Changing an antibody against a bacterial ABC transporter protein

The target is the ATP-binding protein of a bacterial spermidine/putrescine ABC transporter.

Target sequence: MNPYIVPGVMIEDFKVEFAGKIFECVDQGMKPNEKIDIVIRPEDLEMTTIDKGKLVVKVDTQLFRGVHYELSTYDKDGNEWLVHSLKKAEVGTEIGLDFDPESIHVMRLNETEEEFDKRLESYGDDEDAN

Starting antibody Fv, with the heavy chain (HC) and light chain (LC) each numbered sequentially: VH: QVQLQESGPGLVKPSETLSLTCTVSGGSVSGYTWSWIRQPPGKGLEWIGYILDEGSSNYNPSLRSRVTISVDTSKNQFSLKLSSVTAADTAVYYCARLDYNEDSGSFGLSIWGQGTMVTVSS VL: DIQMTQSPSSLSASVGDRVTITCQASQDFDDELNWYQQKPGKAPKLLIYDTDKLHTGVPSRFSGSGSGTDFTFTISSLQPEDIATYYCQQLGSNTVTFGLGTKVDIK

Predicted complex (target, then binder):
Amino acid sequence: MNPYIVPGVMIEDFKVEFAGKIFECVDQGMKPNEKIDIVIRPEDLEMTTIDKGKLVVKVDTQLFRGVHYELSTYDKDGNEWLVHSLKKAEVGTEIGLDFDPESIHVMRLNETEEEFDKRLESYGDDEDAN
Amino acid sequence: QVQLQESGPGLVKPSETLSLTCTVSGGSVSGYTWSWIRQPPGKGLEWIGYILDEGSSNYNPSLRSRVTISVDTSKNQFSLKLSSVTAADTAVYYCARLDYNEDSGSFGLSIWGQGTMVTVSS
Amino acid sequence: DIQMTQSPSSLSASVGDRVTITCQASQDFDDELNWYQQKPGKAPKLLIYDTDKLHTGVPSRFSGSGSGTDFTFTISSLQPEDIATYYCQQLGSNTVTFGLGTKVDIK
Repeated sequence: MNPYIVPGVMIEDFKVEFAGKIFECVDQGMKPNEKIDIVIRPEDLEMTTIDKGKLVVKVDTQLFRGVHYELSTYDKDGNEWLVHSLKKAEVGTEIGLDFDPESIHVMRLNETEEEFDKRLESYGDDEDAN
Repeated sequence: QVQLQESGPGLVKPSETLSLTCTVSGGSVSGYTWSWIRQPPGKGLEWIGYILDEGSSNYNPSLRSRVTISVDTSKNQFSLKLSSVTAADTAVYYCARLDYNEDSGSFGLSIWGQGTMVTVSS
Repeated sequence: DIQMTQSPSSLSASVGDRVTITCQASQDFDDELNWYQQKPGKAPKLLIYDTDKLHTGVPSRFSGSGSGTDFTFTISSLQPEDIATYYCQQLGSNTVTFGLGTKVDIK
């Protein structure tokens, strides 16, 4: 899906901090200031002007992939943002990136292990019925 | 010649899911971007969304919570599902291909189906 | 979001007249604009992409121009078969937005 994970902090329900800014999101139920990771799909990042973007990034590469341009971009903190765009962006320029709260996928750092253990318990049984 | 044909129920009850299929003939569904567009009676065109060849999709923000576009390569088709419909969703629904033009580096909706009327009514 | 203002909403002209339709974007980020023709009862047809490039098979009496937020579509000599509604369409990086349309009739 998106190979680039950006570290963040869940400030409180519906508010996440990453890339030096606080954004509205749709996630809840985490501890205040819980460290998390976020992913935004390349197709959900909208290229716009610097003044309208929620993030400002510099275009590092632009490659045409047959049905879209693939842009590799970097924010001021060095996070890489992969953007799928129907429009060109000149390498070396700055652009704004916009996105909706629903596009921010918040991933808890430790939940995977607990979920895995709970799922193994739900299969129930180490006994051989055979 | 690539041709597109919409199919599905012409009448859908309120609160149910509108489901349409676009059948691609004379070409492959793979390697292209496919779009749905609708037009309420007597009104203008409204873009619904598109799906890229690799399966990712983008939707009109005003419809995004209710829309799913998918591709079935084995049937050479792509589809639209629009949930929780109301009378406002009554429209002609078009499928179309979004094509790249190398001369400009830009895209356009160059191939369209004939459209299918969907009425949302009790 | 980018809003498209298309004018006029309708017009009537005589065969042979020059017809001009304008489309204005709400912001000057993207100057790539397409134009479509929709004849009554038919699916839309791409005429012009990227502001001024004619799609294959489109008659030369159709043309487009513009930059920034202001775009113009012109029919140099209106023909009876040009009765249609014309739509502009802006291409965003991951969105498609249509104007409201201009209905063109013959007097």

All structures here are computed, and so is every verdict on whether a change helps binding, hurts it or leaves it alone; nothing was measured.

The first mutant is LC L33V, and the modelled interface improves. Neither leucine nor valine at this CDR-L1 position keeps in contact with the target, but its neighbors gain interactions. The backbone of LC Gln27 hydrogen-bonds to target Lys52, while LC Asp28 forms a salt bridge with target Lys87 and the backbone of LC Asp30 hydrogen-bonds to that same lysine. The smaller side chain may let the loop settle differently against the target. This mutant becomes the baseline.

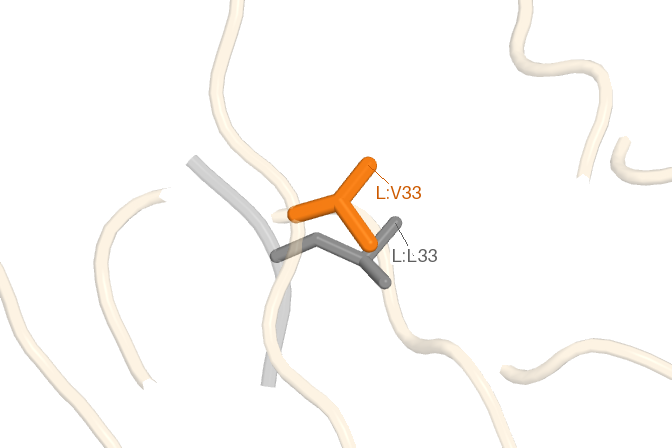
LC L33V, with no target residue near enough to draw; in the close-ups the old side chain is gray, the new one orange and target residues blue. Dashes in these pictures mark polar contacts in a single prediction; only those that persist from model to model count as bonds in the text.

With HC Y50L + HC D53N + HC F107Q + LC G92N, computed binding goes down sharply. HC Phe107 in CDR-H3 rested against target Phe64, Val67 and Leu86. Glutamine keeps the Leu86 contact and hydrogen-bonds to the backbone of Val67 and Leu86, but no longer covers the rest of the patch. In CDR-H2, leucine at HC 50 only grazes target Leu86, where tyrosine sat firmly. HC Asn53 gains a hydrogen bond to the backbone of target Arg65, and LC Asn92 gains one to target Glu46. These polar additions apparently cannot pay for the lost hydrophobic packing, though the blame cannot be assigned among four simultaneous changes. The baseline stays.

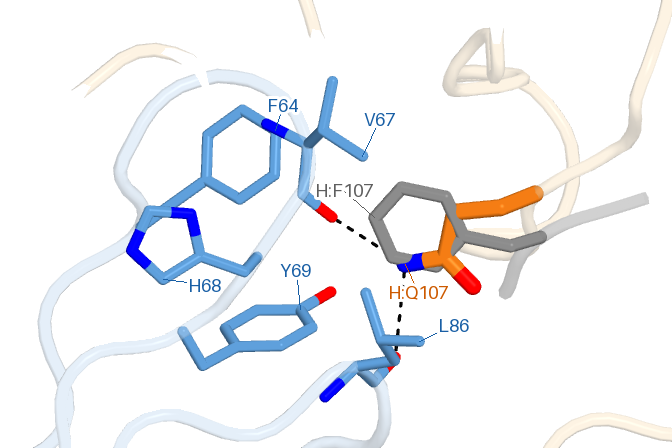
HC F107Q with target Phe64, Val67, His68, Tyr69 and Leu86.

HC Y50V, on its own, is strongly disfavored by the calculation. The tyrosine leaned on target Leu86, and valine makes no lasting contact at all. LC Leu91 also loses its hold on Leu86, and the CDR-L1 links from LC Gln27 and Asp28 to the target's lysines disappear. Valine is hydrophobic but short, so reach probably matters here: a large ring can help enclose Leu86 where a small branched side chain leaves a gap. Tyrosine is kept.

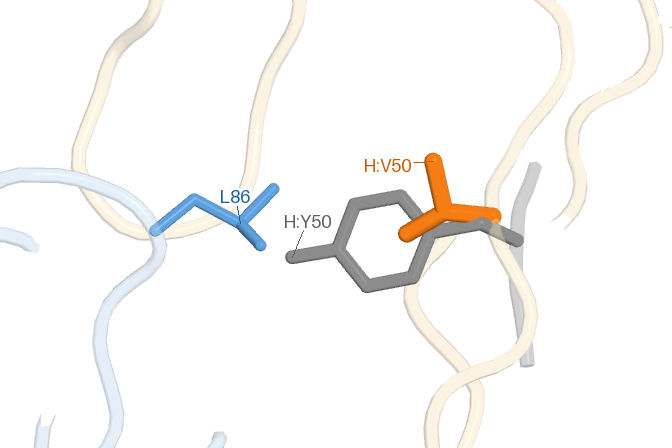
HC Y50V with target Leu86.

Next comes LC N94G, which makes the modelled interaction much weaker. In CDR-L3, the asparagine hydrogen-bonded to the backbone of target Glu43 and lay against Glu46, and glycine does neither. The CDR-L1 contacts reshuffle too, with some gained and others lost. A small amide seems well suited to this spot, since it can offer a hydrogen bond to exposed backbone without bringing negative charge to an acidic stretch. The change is dropped.

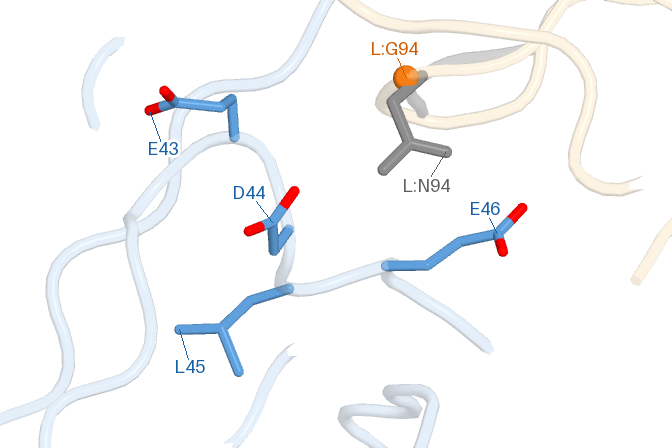
LC N94G with target Glu43, Asp44, Leu45 and Glu46.

For HC L52E, computed binding goes up. The CDR-H2 leucine touched target Val67 and His68. Glutamate still lies along Val67, and now hydrogen-bonds to His68. Nearby, HC Ser56 gains a hydrogen bond to target Glu43, although CDR-L1 gives up some contact with target Lys52 and Lys87. Glutamate plausibly fits because its nonpolar stem can meet the valine while its tip pairs with the histidine. The baseline now carries LC L33V + HC L52E.

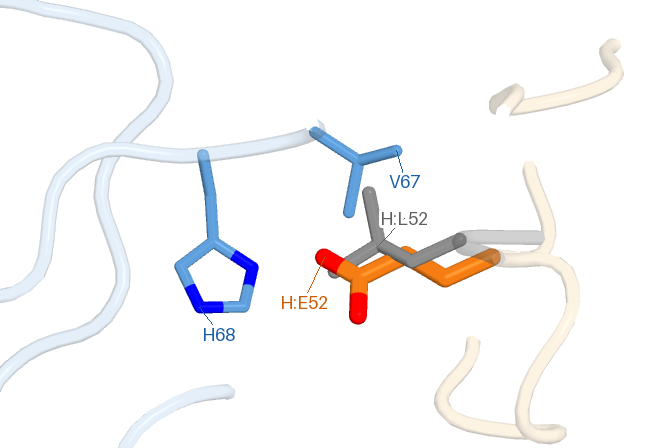
HC L52E with target Val67 and His68.

HC E54D leaves the modelled interface essentially unchanged. Neither acid at this CDR-H2 position engages the target, and the only new contact is a distant one, between LC Phe29 and target Lys87. Shortening an unengaged side chain while keeping its charge would be expected to matter little. The baseline keeps its glutamate.

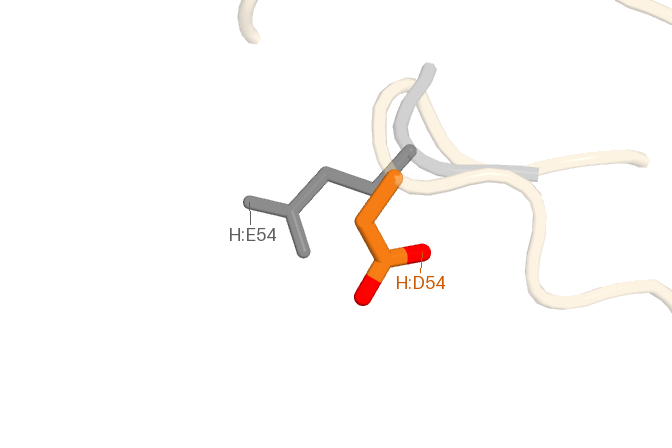
HC E54D, with no target residue close enough to be drawn.

The combination HC T33F + HC Y100V + HC G105I + LC F29E makes the modelled interface deteriorate badly. The calculation cannot place this antibody on the target with confidence, so only the old contacts can be described. HC Thr33 brushed target Val67. In CDR-H3, HC Tyr100 lay against target Phe64 and Tyr69 and hydrogen-bonded to the latter, as did the backbone of HC Gly105. LC Phe29 covered target Met47, Thr48, Thr49 and Ile95. The mutant removes two well-used rings, puts a charge on a partly hydrophobic surface and adds bulk at two small positions. Any of these could be harmful, and none is carried forward.

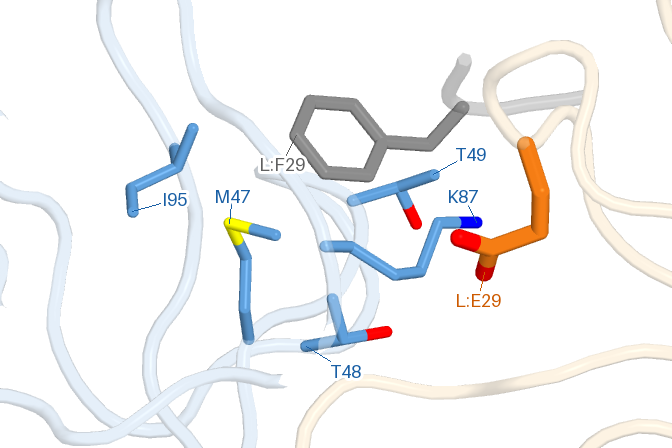
LC F29E, with the mutant laid onto the baseline's pose, beside target Met47, Thr48, Thr49, Lys87 and Ile95.

Computed binding falls steeply with HC F107I. Phenylalanine spanned target Phe64, Val67 and Leu86, whereas isoleucine holds on to none of them, and HC Ser56 loses its hydrogen bond to target Glu43. This single change shows that being hydrophobic is not enough here. The broad, flat ring probably bridges the patch in a way that neither isoleucine nor the earlier glutamine can. Phenylalanine stays.

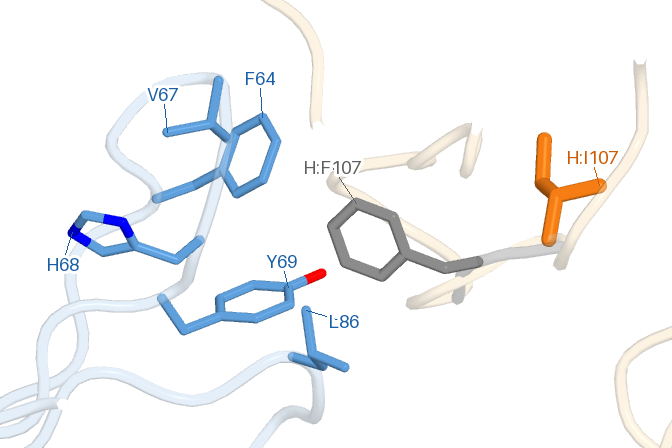
HC F107I with target Phe64, Val67, His68, Tyr69 and Leu86.

The calculation is about indifferent to HC N58R. Asparagine at this CDR-H2 position hydrogen-bonded to the backbone of target Glu43, and arginine instead forms a salt bridge with target Asp44. Meanwhile LC Phe29 loses contact with target Met47, and LC Leu91 loses a backbone hydrogen bond to target Lys87. A positive charge is reasonable beside these acids, but the result looks like an even trade, and the baseline is unchanged.

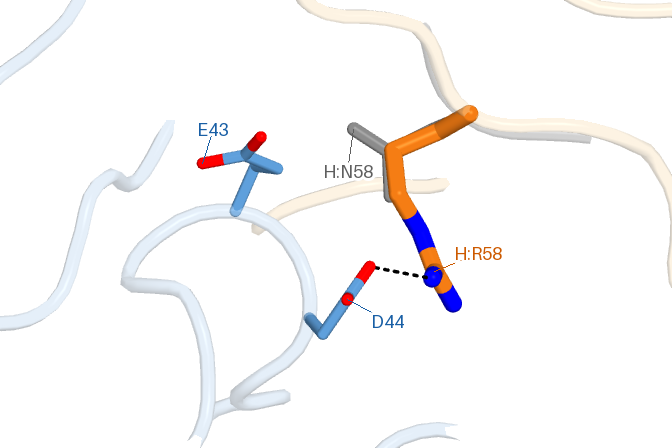
HC N58R with target Glu43 and Asp44.

Under HC E52L + HC S56R + HC N58G + LC T95S, the modelled interaction gets far weaker. HC Arg56 looks productive, replacing serine's hydrogen bond to target Glu43 with a salt bridge and reaching target His84 as well. However, HC Leu52 gives up the hydrogen bond to target His68, HC Gly58 loses the one to the Glu43 backbone, and LC Asn94 slips off target Glu46. LC Ser95 only skims that glutamate. The losses may outweigh the arginine, or the arginine may itself disturb the fit. The set is discarded.

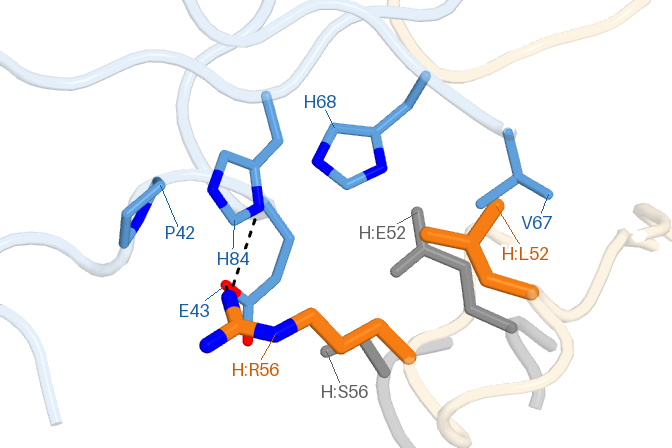
HC S56R and HC E52L with target Pro42, Glu43, Val67, His68 and His84.

HC T33A + HC E52L + HC Y100H + LC T51A holds computed binding roughly level. Histidine at HC 100 reproduces what tyrosine did, lying against target Phe64 and Tyr69 and hydrogen-bonding to Tyr69, which suggests that another polar ring can serve. HC Ala33 grazes target Val67 as threonine did, and LC 51 stays clear of the target. HC Leu52 again lacks the hydrogen bond to target His68, while CDR-L1 regains links to target Lys52 and Lys87. Those may compensate, and in any case Glu52 is not indispensable. With no net gain, the baseline stands.

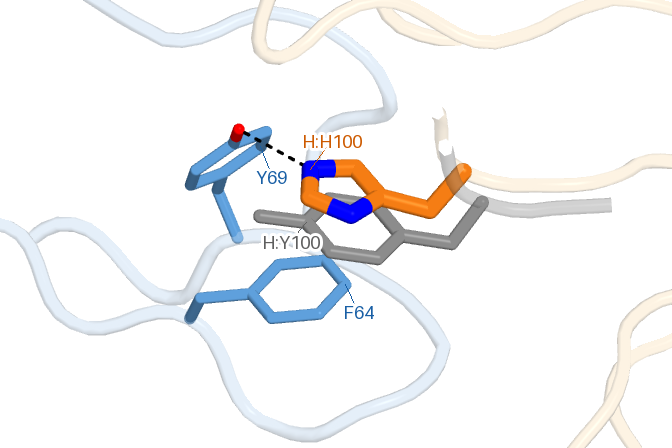
HC Y100H with target Phe64 and Tyr69.

LC N94W is heavily disfavored by the calculation. Tryptophan still contacts target Glu46, but hydrogen-bonds to the backbone of target Leu45 instead of Glu43. Next door, LC Ser93 loses its packing against target Met47 and picks up Glu46. The large ring may be nudging CDR-L3 out of place. Since glycine also fared poorly, this position seems to need asparagine's particular size and bonding geometry, and asparagine is retained.

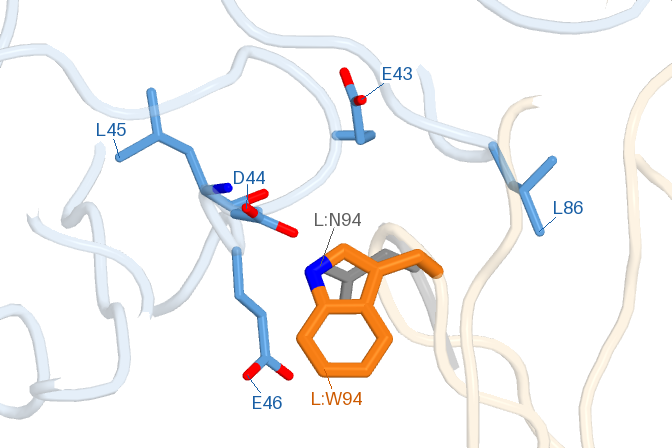
LC N94W with target Glu43, Asp44, Leu45, Glu46 and Leu86.

With LC Q27W + LC D30N + LC T95S + LC V96I, the modelled interaction gets stronger. LC Gln27 had only fleeting contact with target Thr49 and Lys52, while tryptophan settles against Lys52, whose long nonpolar stem suits a ring. LC Asp30 hardly met target Lys87, but the asparagine hydrogen-bonds to it through its own backbone and also bonds to the backbone of target Lys88. Positions LC 95 and 96 remain off the target, and LC Phe29 loses touch with target Thr49. The CDR-L1 pair is the likeliest source of the gain, though no change was isolated. All four join the baseline.

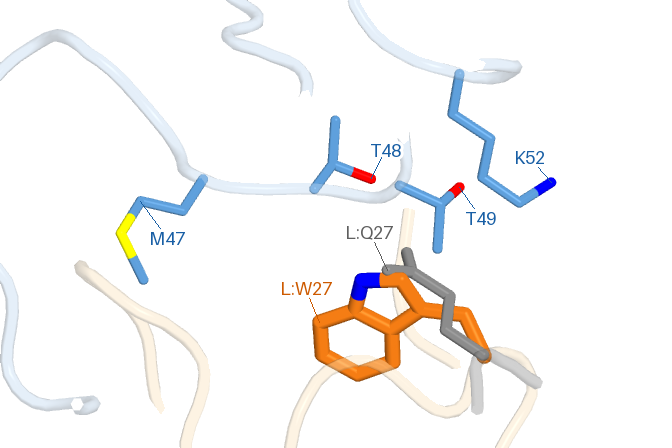
LC Q27W with target Met47, Thr48, Thr49 and Lys52.

The modelled interface deteriorates with HC Y50N + HC E52Q + HC N58S + LC N30V. HC Gln52 preserves glutamate's contacts with target Val67 and His68, but the other changes all give something up. HC Asn50 scarcely reaches target Leu86, HC Ser58 loses the bond to the target's Glu43 backbone, and LC Val30 loses those to target Lys87 and Lys88. A new salt bridge from LC Asp31 to Lys87 does not rescue the mutant. The drop fits the earlier cost of removing Tyr50, though the causes are mixed, and the baseline is kept.

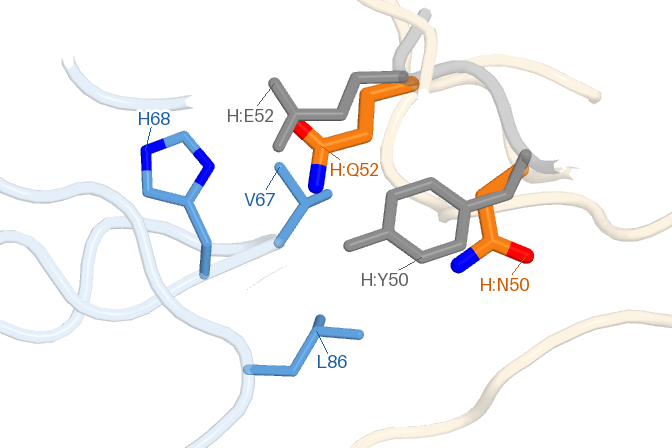
HC E52Q and HC Y50N with target Val67, His68 and Leu86.

LC D31W makes no appreciable difference to computed binding. The CDR-L1 aspartate had no stable contact with the target, and tryptophan only brushes target Lys87. LC Phe29 recovers target Thr49, while LC Leu91 loses its backbone hydrogen bond to Lys87. A big ring seems to add little when it has no surface to rest on, and the change is not adopted.

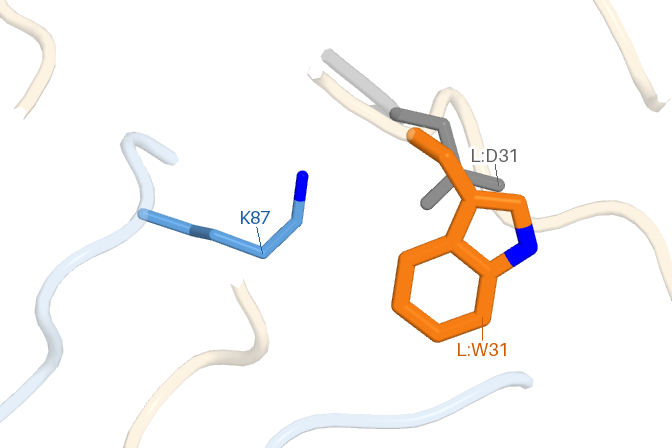
LC D31W with target Lys87.

The best design overall is therefore the baseline carrying HC L52E + LC Q27W + LC D30N + LC L33V + LC T95S + LC V96I. Its interface is modelled with confidence, and its predicted binding is far better than that of the starting antibody.

Final sequence: VH: QVQLQESGPGLVKPSETLSLTCTVSGGSVSGYTWSWIRQPPGKGLEWIGYIEDEGSSNYNPSLRSRVTISVDTSKNQFSLKLSSVTAADTAVYYCARLDYNEDSGSFGLSIWGQGTMVTVSS VL: DIQMTQSPSSLSASVGDRVTITCQASWDFNDEVNWYQQKPGKAPKLLIYDTDKLHTGVPSRFSGSGSGTDFTFTISSLQPEDIATYYCQQLGSNSITFGLGTKVDIK

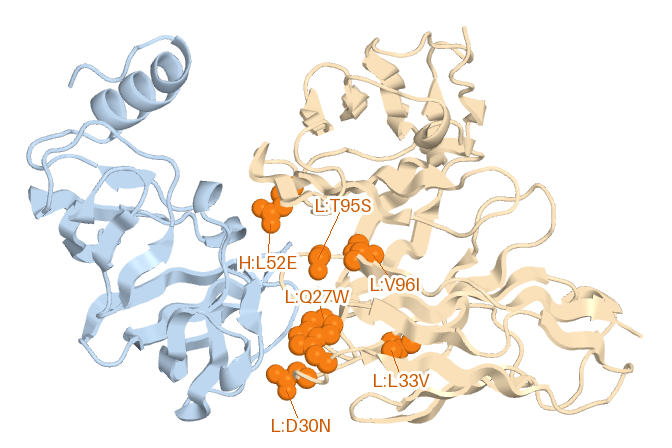
The final complex, with the target in pale blue, the antibody in pale orange and the side chains that differ from the start as orange spheres.

The predictions favor, above all, aromatic cover for the target's hydrophobic patch of Phe64, Val67 and Leu86. HC Phe107 spans it and HC Tyr50 flanks Leu86, with help from HC Leu98 and LC Leu91. At HC 100, a ring that can hydrogen-bond meets target Phe64 and Tyr69; tyrosine does this, and histidine appears able to.

Along the target's stretch from Glu43 to Met47, the models favor small polar side chains that bond to backbone, most clearly LC Asn94, alongside LC Ser93 and HC Asn58, where arginine is also tolerated. Toward the edges, they favor glutamate at HC 52 beside target His68 and valine at LC 33, which seems to act indirectly. LC Phe29 covers target Met47 and Ile95, and LC Trp27 against target Lys52 and LC Asn30 beside target Lys87 and Lys88 are supported as part of a group.

The calculations argue against swapping HC Tyr50 or Phe107 for smaller side chains, even hydrophobic ones, and against either stripping or greatly enlarging LC Asn94. An extra salt bridge or hydrogen bond is not predicted to be worth much if it comes at the cost of those contacts.